# A minibinder and its variants against a Bacillus cytoplasmic protein

The starting design was a 64-residue minibinder that laid its second and third helices against a largely helical site on a cytoplasmic protein from Bacillus.

Target, possibly one domain of the protein: MSKRQYNFSIDEPIFKLFKEKCPARLQNKMIQKAIPNLLEQKEIDFWKFRREVRKPLSCPFRLDIENSNTLDRLVEKYAVKGNKLNRSVIMEYVLYQIATGEIEQRESKIKTYYIEEYVHEEIQKYLVGEHLNHAIETFVLEYYEKIQSETSSLKSPQKKHQLSTYFDVRVSNKLKDIANDHVPKLSETMVFRDMTRQFVIHLQEKKIAEIKKEIQHQILILQDLGEDPKAFLKKLIDEEGL

Starting binder: SREAIKREYQKMSDEELVDLFARFYAQVRALESSPDRGSSPELRATVFTLEVMNIILEVLKEQA

In silico complex, binder last:
Amino acid sequence: MSKRQYNFSIDEPIFKLFKEKCPARLQNKMIQKAIPNLLEQKEIDFWKFRREVRKPLSCPFRLDIENSNTLDRLVEKYAVKGNKLNRSVIMEYVLYQIATGEIEQRESKIKTYYIEEYVHEEIQKYLVGEHLNHAIETFVLEYYEKIQSETSSLKSPQKKHQLSTYFDVRVSNKLKDIANDHVPKLSETMVFRDMTRQFVIHLQEKKIAEIKKEIQHQILILQDLGEDPKAFLKKLIDEEGL
Amino acid sequence: SREAIKREYQKMSDEELVDLFARFYAQVRALESSPDRGSSPELRATVFTLEVMNIILEVLKEQA
Repeated sequence: MSKRQYNFSIDEPIFKLFKEKCPARLQNKMIQKAIPNLLEQKEIDFWKFRREVRKPLSCPFRLDIENSNTLDRLVEKYAVKGNKLNRSVIMEYVLYQIATGEIEQRESKIKTYYIEEYVHEEIQKYLVGEHLNHAIETFVLEYYEKIQSETSSLKSPQKKHQLSTYFDVRVSNKLKDIANDHVPKLSETMVFRDMTRQFVIHLQEKKIAEIKKEIQHQILILQDLGEDPKAFLKKLIDEEGL
Repeated sequence: SREAIKREYQKMSDEELVDLFARFYAQVRALESSPDRGSSPELRATVFTLEVMNIILEVLKEQA
């Protein structure tokens, strides 16, 4: 909604590279998408790309007030004695990542979908440490291929959750292609509902793999403690392939 | 709840806990071999069973 212009001190070579490598129509959208994603990362070296001798320019960018506030939160999260972290350091880092392709330059649009409430609840149960839109983008683009649900089950549910957020336009394009290729034709949101059912299964399979690794690790700890019943557990795991 | 399950297992001997773990392991094998393998209800049951097995290991470690 409300955007304001903010000035940032950006090293000239990085600013020029960003203007060269990022199409003007994507520049603001790419910046605005990248800022909140930084909150989800565990450790960031914001000085990774900084030159020892800089040629700073005052560079204006328009940001939503919410993203400007996010820059302040990032400074608070990562500032330590002596590192001199500020909003401009973070912005320079973002511009460099976009310019070099470490952040993929993709068009995003707000989309609204309606999913079953129970599917939403299952997603929340298993989705950990990742933004929902990013996880869905990855699943759709890398794993989702076709409708698996019965068409009648994809109708508008009585208990539903409205999901309205930014998605890479390729998500909608892929879902529309699937919808139009289906006989009978489906709506995009019906395909999205089938996709989210499969996404739940994907998340459950990832959780199963994670827990199996945790169990294997804990059995090794028990062996180091020298317990006879635990030696039996190790033999069981080895023989059965847990 | 997880805490209620853990409290029940803390009352059990190591031998009882190992036997219970083996039973849950067989249940995971059965779920993964079922014709309905890969369905969301079957995967939910598998997750729960593995979580309980992890609790058993946690208790065994604490009793060492």

Binder helix 3 ran along target residues I201 to L222, while helix 2 lay mainly against the target loop from P229 to L242. Throughout, residues numbered above 100 are the target's and the rest are the binder's. All structures and effects on binding were computed, and none was measured in a laboratory. Each step mutated the reference, meaning the best design so far, and was compared with it.

Step 1. S40->V + L50->F + N54->V + L60->D replaced the hydrogen-bond partners of Q204 and E214, along with two leucines: L50 sat among I208, I211, K212 and I215, and L60 against L222 and K230. The predicted effect on binding was strongly unfavorable. No reliable pose emerged, perhaps because polar links and hydrophobic packing were disturbed together.

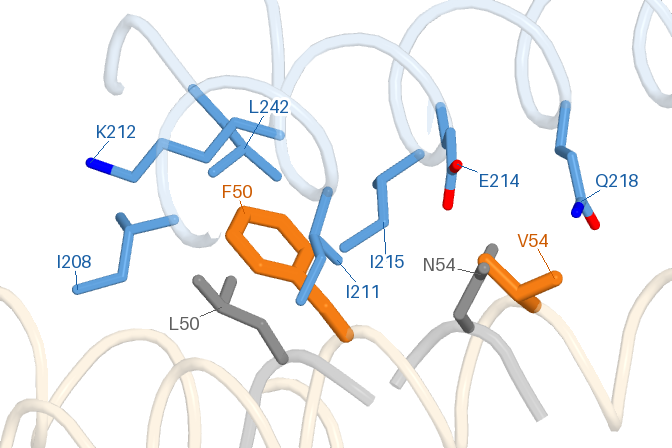
L50->F + N54->V overlaid on the reference pose near I211, E214 and I215, with old side chains gray, new ones orange and target residues blue. The close-ups each come from a single predicted structure, whose polar contacts are dashed; some don't hold up in repeat predictions, and the text doesn't count them.

Step 2. R29->N + E51->L + L57->Y + L60->F changed, respectively, a salt bridge to E240 and packing against I211, I215 and L222. The computed binding was far worse. The binder could not be placed with confidence; two added rings may have crowded helix 3.

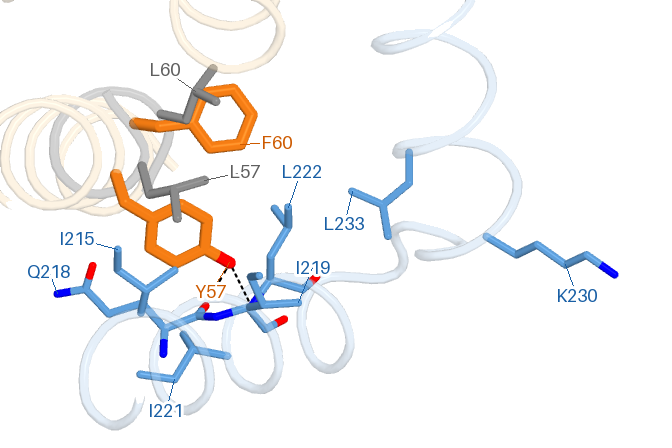
L57->Y + L60->F near target I215, Q218, I219 and L222.

Step 3. R44->G removed an arginine that formed a salt bridge with E122. With it in place, the binder was predicted to outbind the reference, and the mutation was kept. G44 only grazed Y126 and Q204, while A22 gained contact with F232. Shedding the long side chain may have let the helices settle better, outweighing the lost bridge.

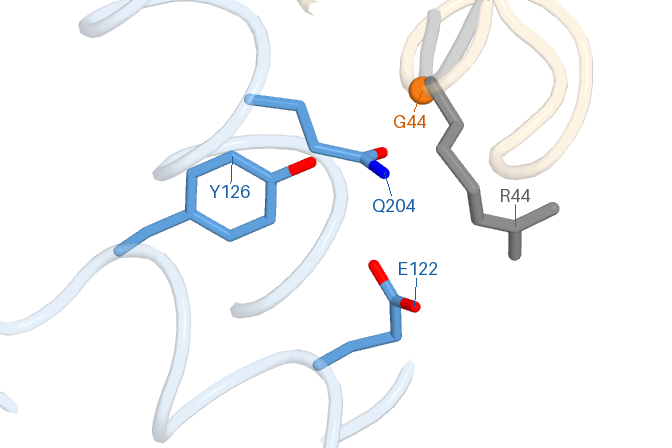
R44->G near target E122, Y126 and Q204.

Step 4. V47->M + L50->E altered the valine touching Y126, K207 and I208 and the leucine one turn along. Modelled binding went sharply down, leaving no dependable pose. Burying a carboxylate among target isoleucines was a likely cost, although the methionine may have contributed.

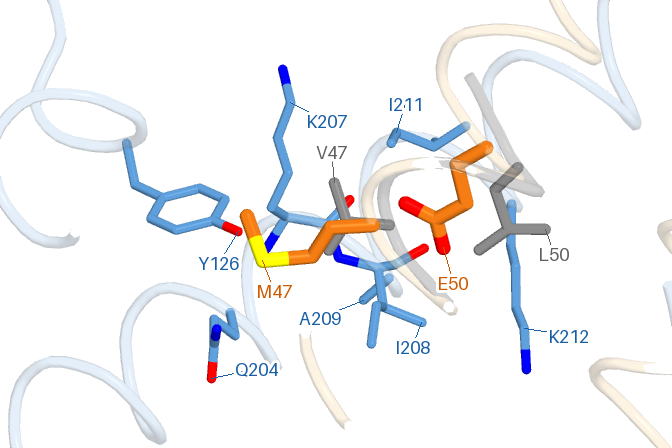
V47->M + L50->E overlaid on the reference pose near target Y126, I208 and I211.

Step 5. L43->I reshaped a side chain resting on I201, Q204, E205 and I208. Predicted affinity decreased greatly. I43 reached only I201 and Q204, and S40 lost its backbone hydrogen bond to Q204. Isoleucine branches closer to the backbone than leucine, which apparently spoiled the fit despite their equal size.

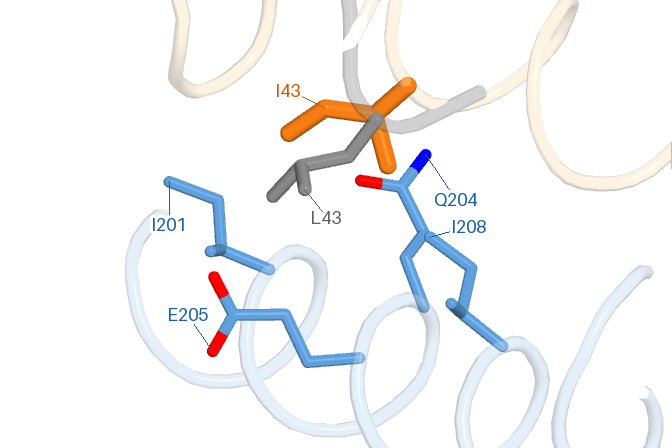
L43->I near target I201, Q204, E205 and I208.

Step 6. F21->Q + A64->M replaced a ring lying against L233 and L236 and a terminal alanine that brushed E227. The computed verdict was unfavorable. M64 reached L222, L225 and E227, but Q21 touched only F232, and V18, M53 and L60 lost contacts. Extra packing at the terminus probably could not offset a polar residue facing the hydrophobic loop.

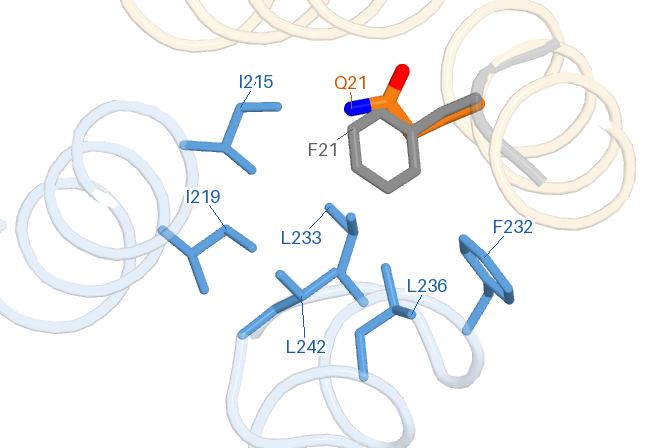
F21->Q near target F232, L233 and L236.

Step 7. S40->K + L43->Q + V47->F + L50->Y changed successive turns of helix 3 facing the target from I201 to I215. The effect on modelled binding was severely adverse, and no convincing arrangement was found. Larger or more polar side chains plausibly disrupted this closely fitted surface.

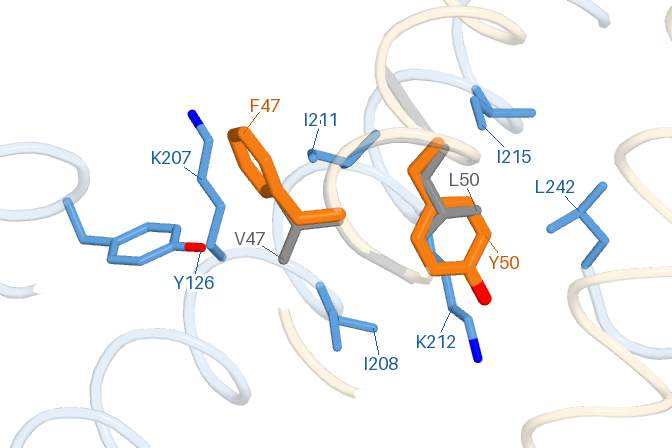
V47->F + L50->Y overlaid on the reference pose near target Y126, I208 and I215.

Step 8. A22->N + E51->Q changed residues touching F232 and I211, respectively. In the prediction, this binder outperformed the reference, so it took over that role. Both contacts persisted, while V18 lost L233. Removing a charge beside hydrophobic I211 may have helped, but the contacts did not explain the gain or single out either mutation.

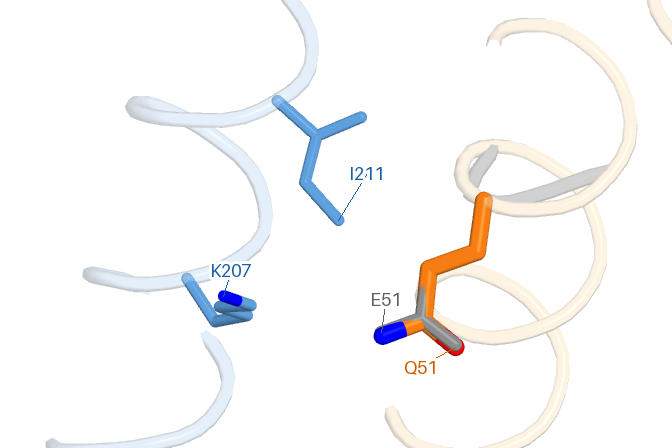
E51->Q near target K207 and I211.

Step 9. Q51->I replaced the glutamine lying against I211. Expected binding stayed about level, and Q51 was retained. Isoleucine touched the same residue, suggesting that greater hydrophobicity offered little here.

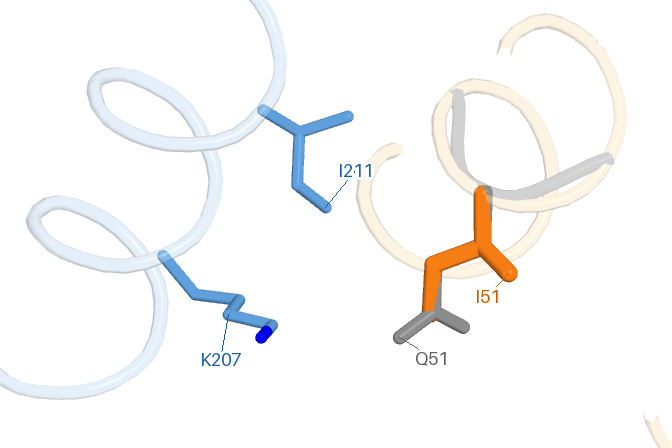
Q51->I near target K207 and I211.

Step 10. S40->Q + T46->F + L50->F + Q51->D altered the serine bonded to Q204 and residues covering I208, I211, K212 and I215. Computed affinity fell far below the reference, with no trustworthy pose. Two phenylalanines may have competed for room around I208, and aspartate also returned a charge beside I211.

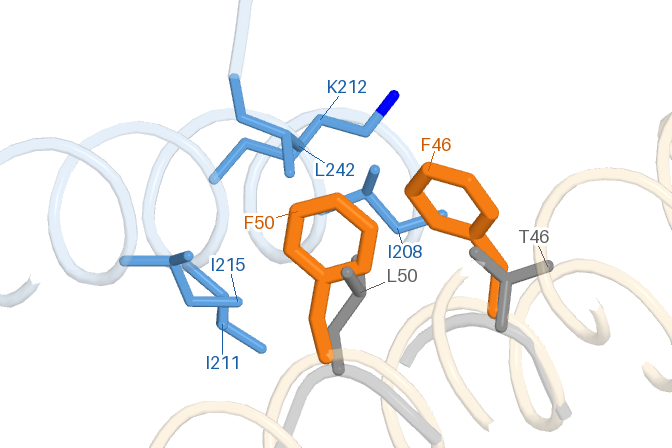
T46->F + L50->F overlaid on the reference pose near target I208, I211 and K212.

Step 11. E32->Y + V47->E + L50->M + A64->H replaced the salt-bridge partner of K212, two residues packed around I208, and the alanine beside L225 and E227. The prediction was strongly unfavorable, and the binder's placement was uncertain. A buried charge at position 47 and the missing bridge were both plausible causes.

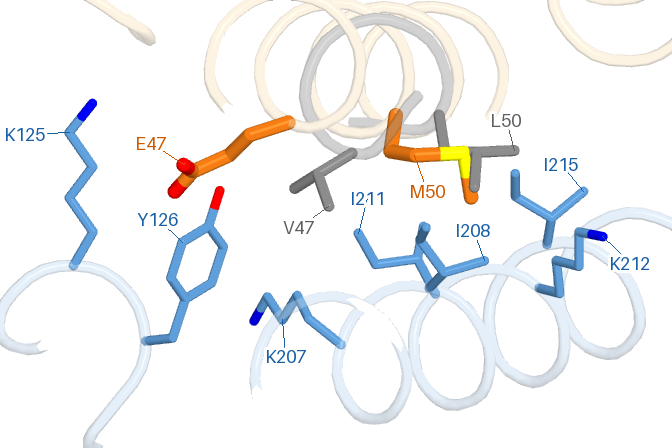
V47->E + L50->M overlaid on the reference pose near target Y126, K207 and I208.

Step 12. S40->Q + V47->I + L60->Y + K61->M changed residues whose partners included Q204, I208, L222 and Q218, respectively. The predicted effect was roughly neutral, so the reference stood. Q40 hydrogen-bonded to E122, I47 added Q204 and M61 added L222, but Y60 lost K230 and L43 lost E205. Gains and losses may have cancelled.

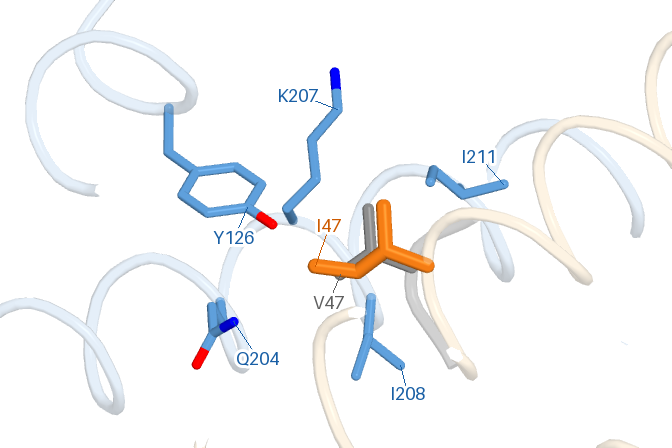
V47->I near target Y126, Q204, K207 and I208.

Step 13. L43->I + L60->V exchanged the leucine spanning I201 to I208 and the one against L222 and K230. The modelled binder underperformed the reference by a wide margin. I43 again lost E205 and I208, S40 lost its backbone hydrogen bond, V47 left K207, and V60 kept only L222. Given step 5, the mutation at position 43 probably sufficed.

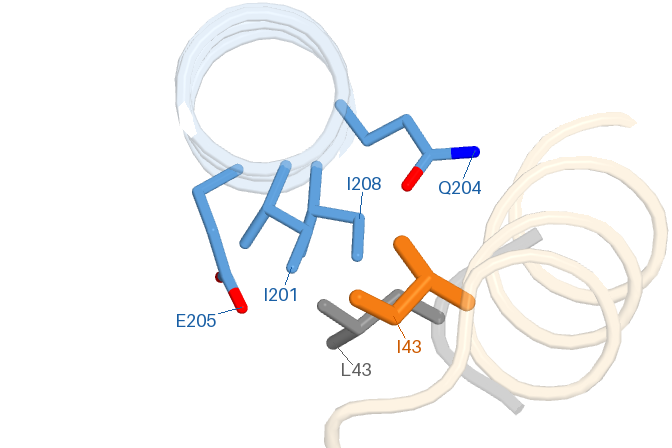
L43->I beside target I201, Q204, E205 and I208.

Step 14. D14->E + Y25->I + R29->P + K61->R changed, respectively, a salt bridge to K230, a ring against L236, E240 and L242, a glancing contact with E240, and a hydrogen bond to Q218. Predicted binding went down. I25 added I237, but the bridge and hydrogen bond disappeared, and P29 made no lasting contact. Proline may also have distorted helix 2.

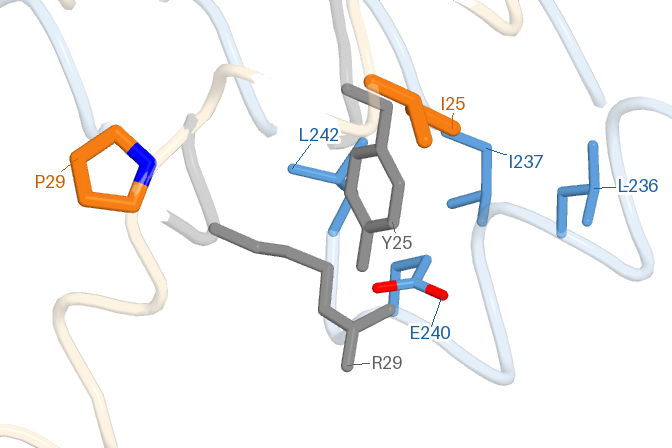
Y25->I + R29->P near target L236, I237, E240 and L242.

Step 15. N22->A + Y25->W + V52->L + K61->I changed the asparagine on F232, the same tyrosine, a valine without stable target contact, and the lysine bonded to Q218. Computed affinity increased, and this variant became the reference. A22 and W25 both reached I237, W25 kept E240 and L242, and I61 lay against Q218, I221 and L222, while L52 stayed unengaged. Better hydrophobic packing on both helices was a likely reason, though no mutation was tested alone.

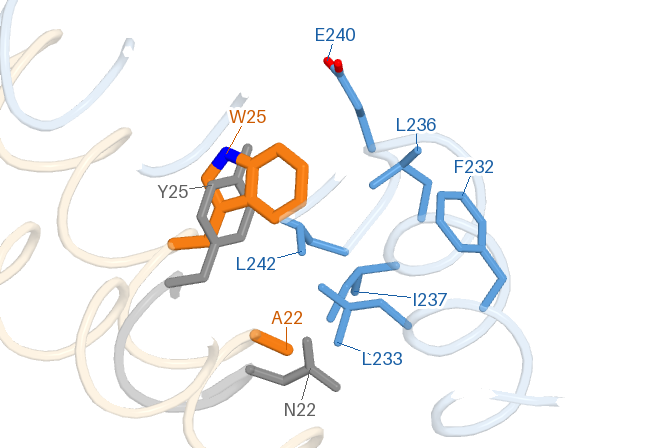
N22->A + Y25->W near target F232, I237, E240 and L242.

Step 16. R29->K + N54->S + L57->Y + E58->W replaced the hydrogen-bond partners of the E240 backbone and E214, a leucine on I215 and Q218, and a glutamate skimming Q218. The predicted result was strongly unfavorable. Both hydrogen bonds vanished, K29 and W58 found no steady partner, and Y57 kept only Q218. L50 and Q51 also lost contacts, suggesting that helix 3 had shifted.

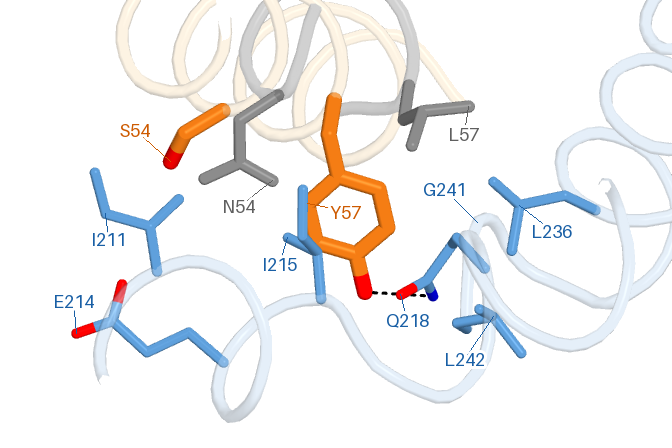
N54->S + L57->Y near target I211, E214, I215 and Q218.

Step 17. T46->I replaced a threonine resting on I208. The effect on computed binding was about neutral, and the mutation was not kept. I46 still touched I208 while L43 lost E205, so the added hydrophobic bulk seemed to bring no net benefit.

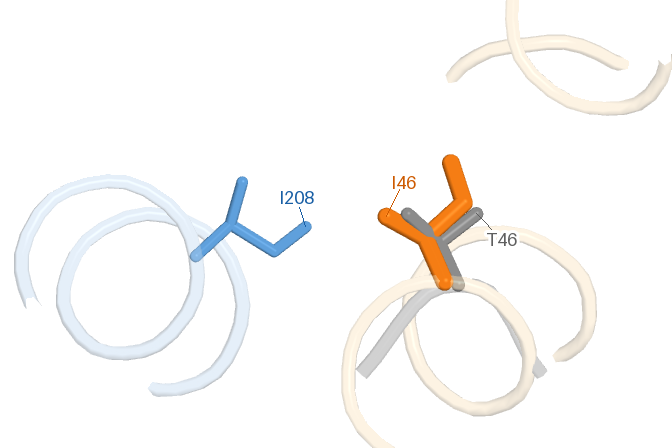
T46->I near target I208.

Step 18. D14->E + V18->I + R29->H + E32->Q altered two residues packed against K230, the arginine bonded to the E240 backbone, and the salt bridge to K212. The binder was predicted to fall short of the reference. E14 approached like-charged E227, I18 and Q32 made only faint contacts, H29 held none steadily, and W25 lost I237. Several losses along helix 2 probably added up.

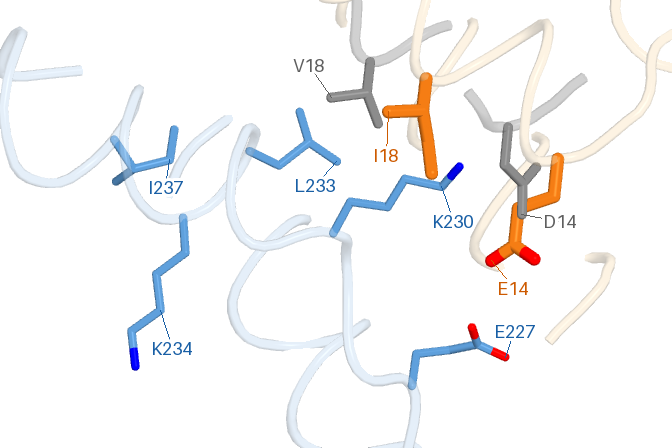
D14->E + V18->I near target E227, K230, L233 and K234.

The best design came from step 15. It differed from the start by Y25->W + R44->G + E51->Q + V52->L + K61->I, position 22 having returned to alanine. Its interface was modelled with confidence, and its predicted binding was far better than the start's.

Final binder: SREAIKREYQKMSDEELVDLFARFWAQVRALESSPDRGSSPELGATVFTLQLMNIILEVLIEQA

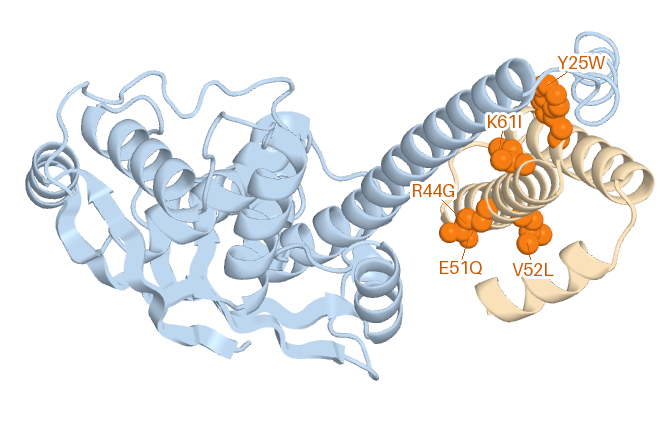
The final complex, with the target pale blue, the binder pale orange and side chains differing from the start as orange spheres.

Overall, the predictions favored an aliphatic stripe on helix 3, formed by L43, V47, L50 and L57, against the target helix bearing I201, I208, I211 and I215. The clearest preferences, each tested alone, were leucine over isoleucine at 43 and glycine over arginine at 44. Position 46 accepted threonine or isoleucine, and 51 glutamine or isoleucine. On helix 2, V18, F21 and W25 covered the target loop around L233, I237 and L242, although W25, like I61 on helix 3, was favored only within a group. The best design also kept polar links from R29 to E240, E32 to K212, S40 to Q204 and N54 to E214.

The predictions disfavored every variant that replaced L50, as well as those with glutamate at 47, tyrosine at 57, glutamine at 21 or proline at 29. Each of these came with other mutations, so the case for avoiding them was less direct than the case against isoleucine at 43.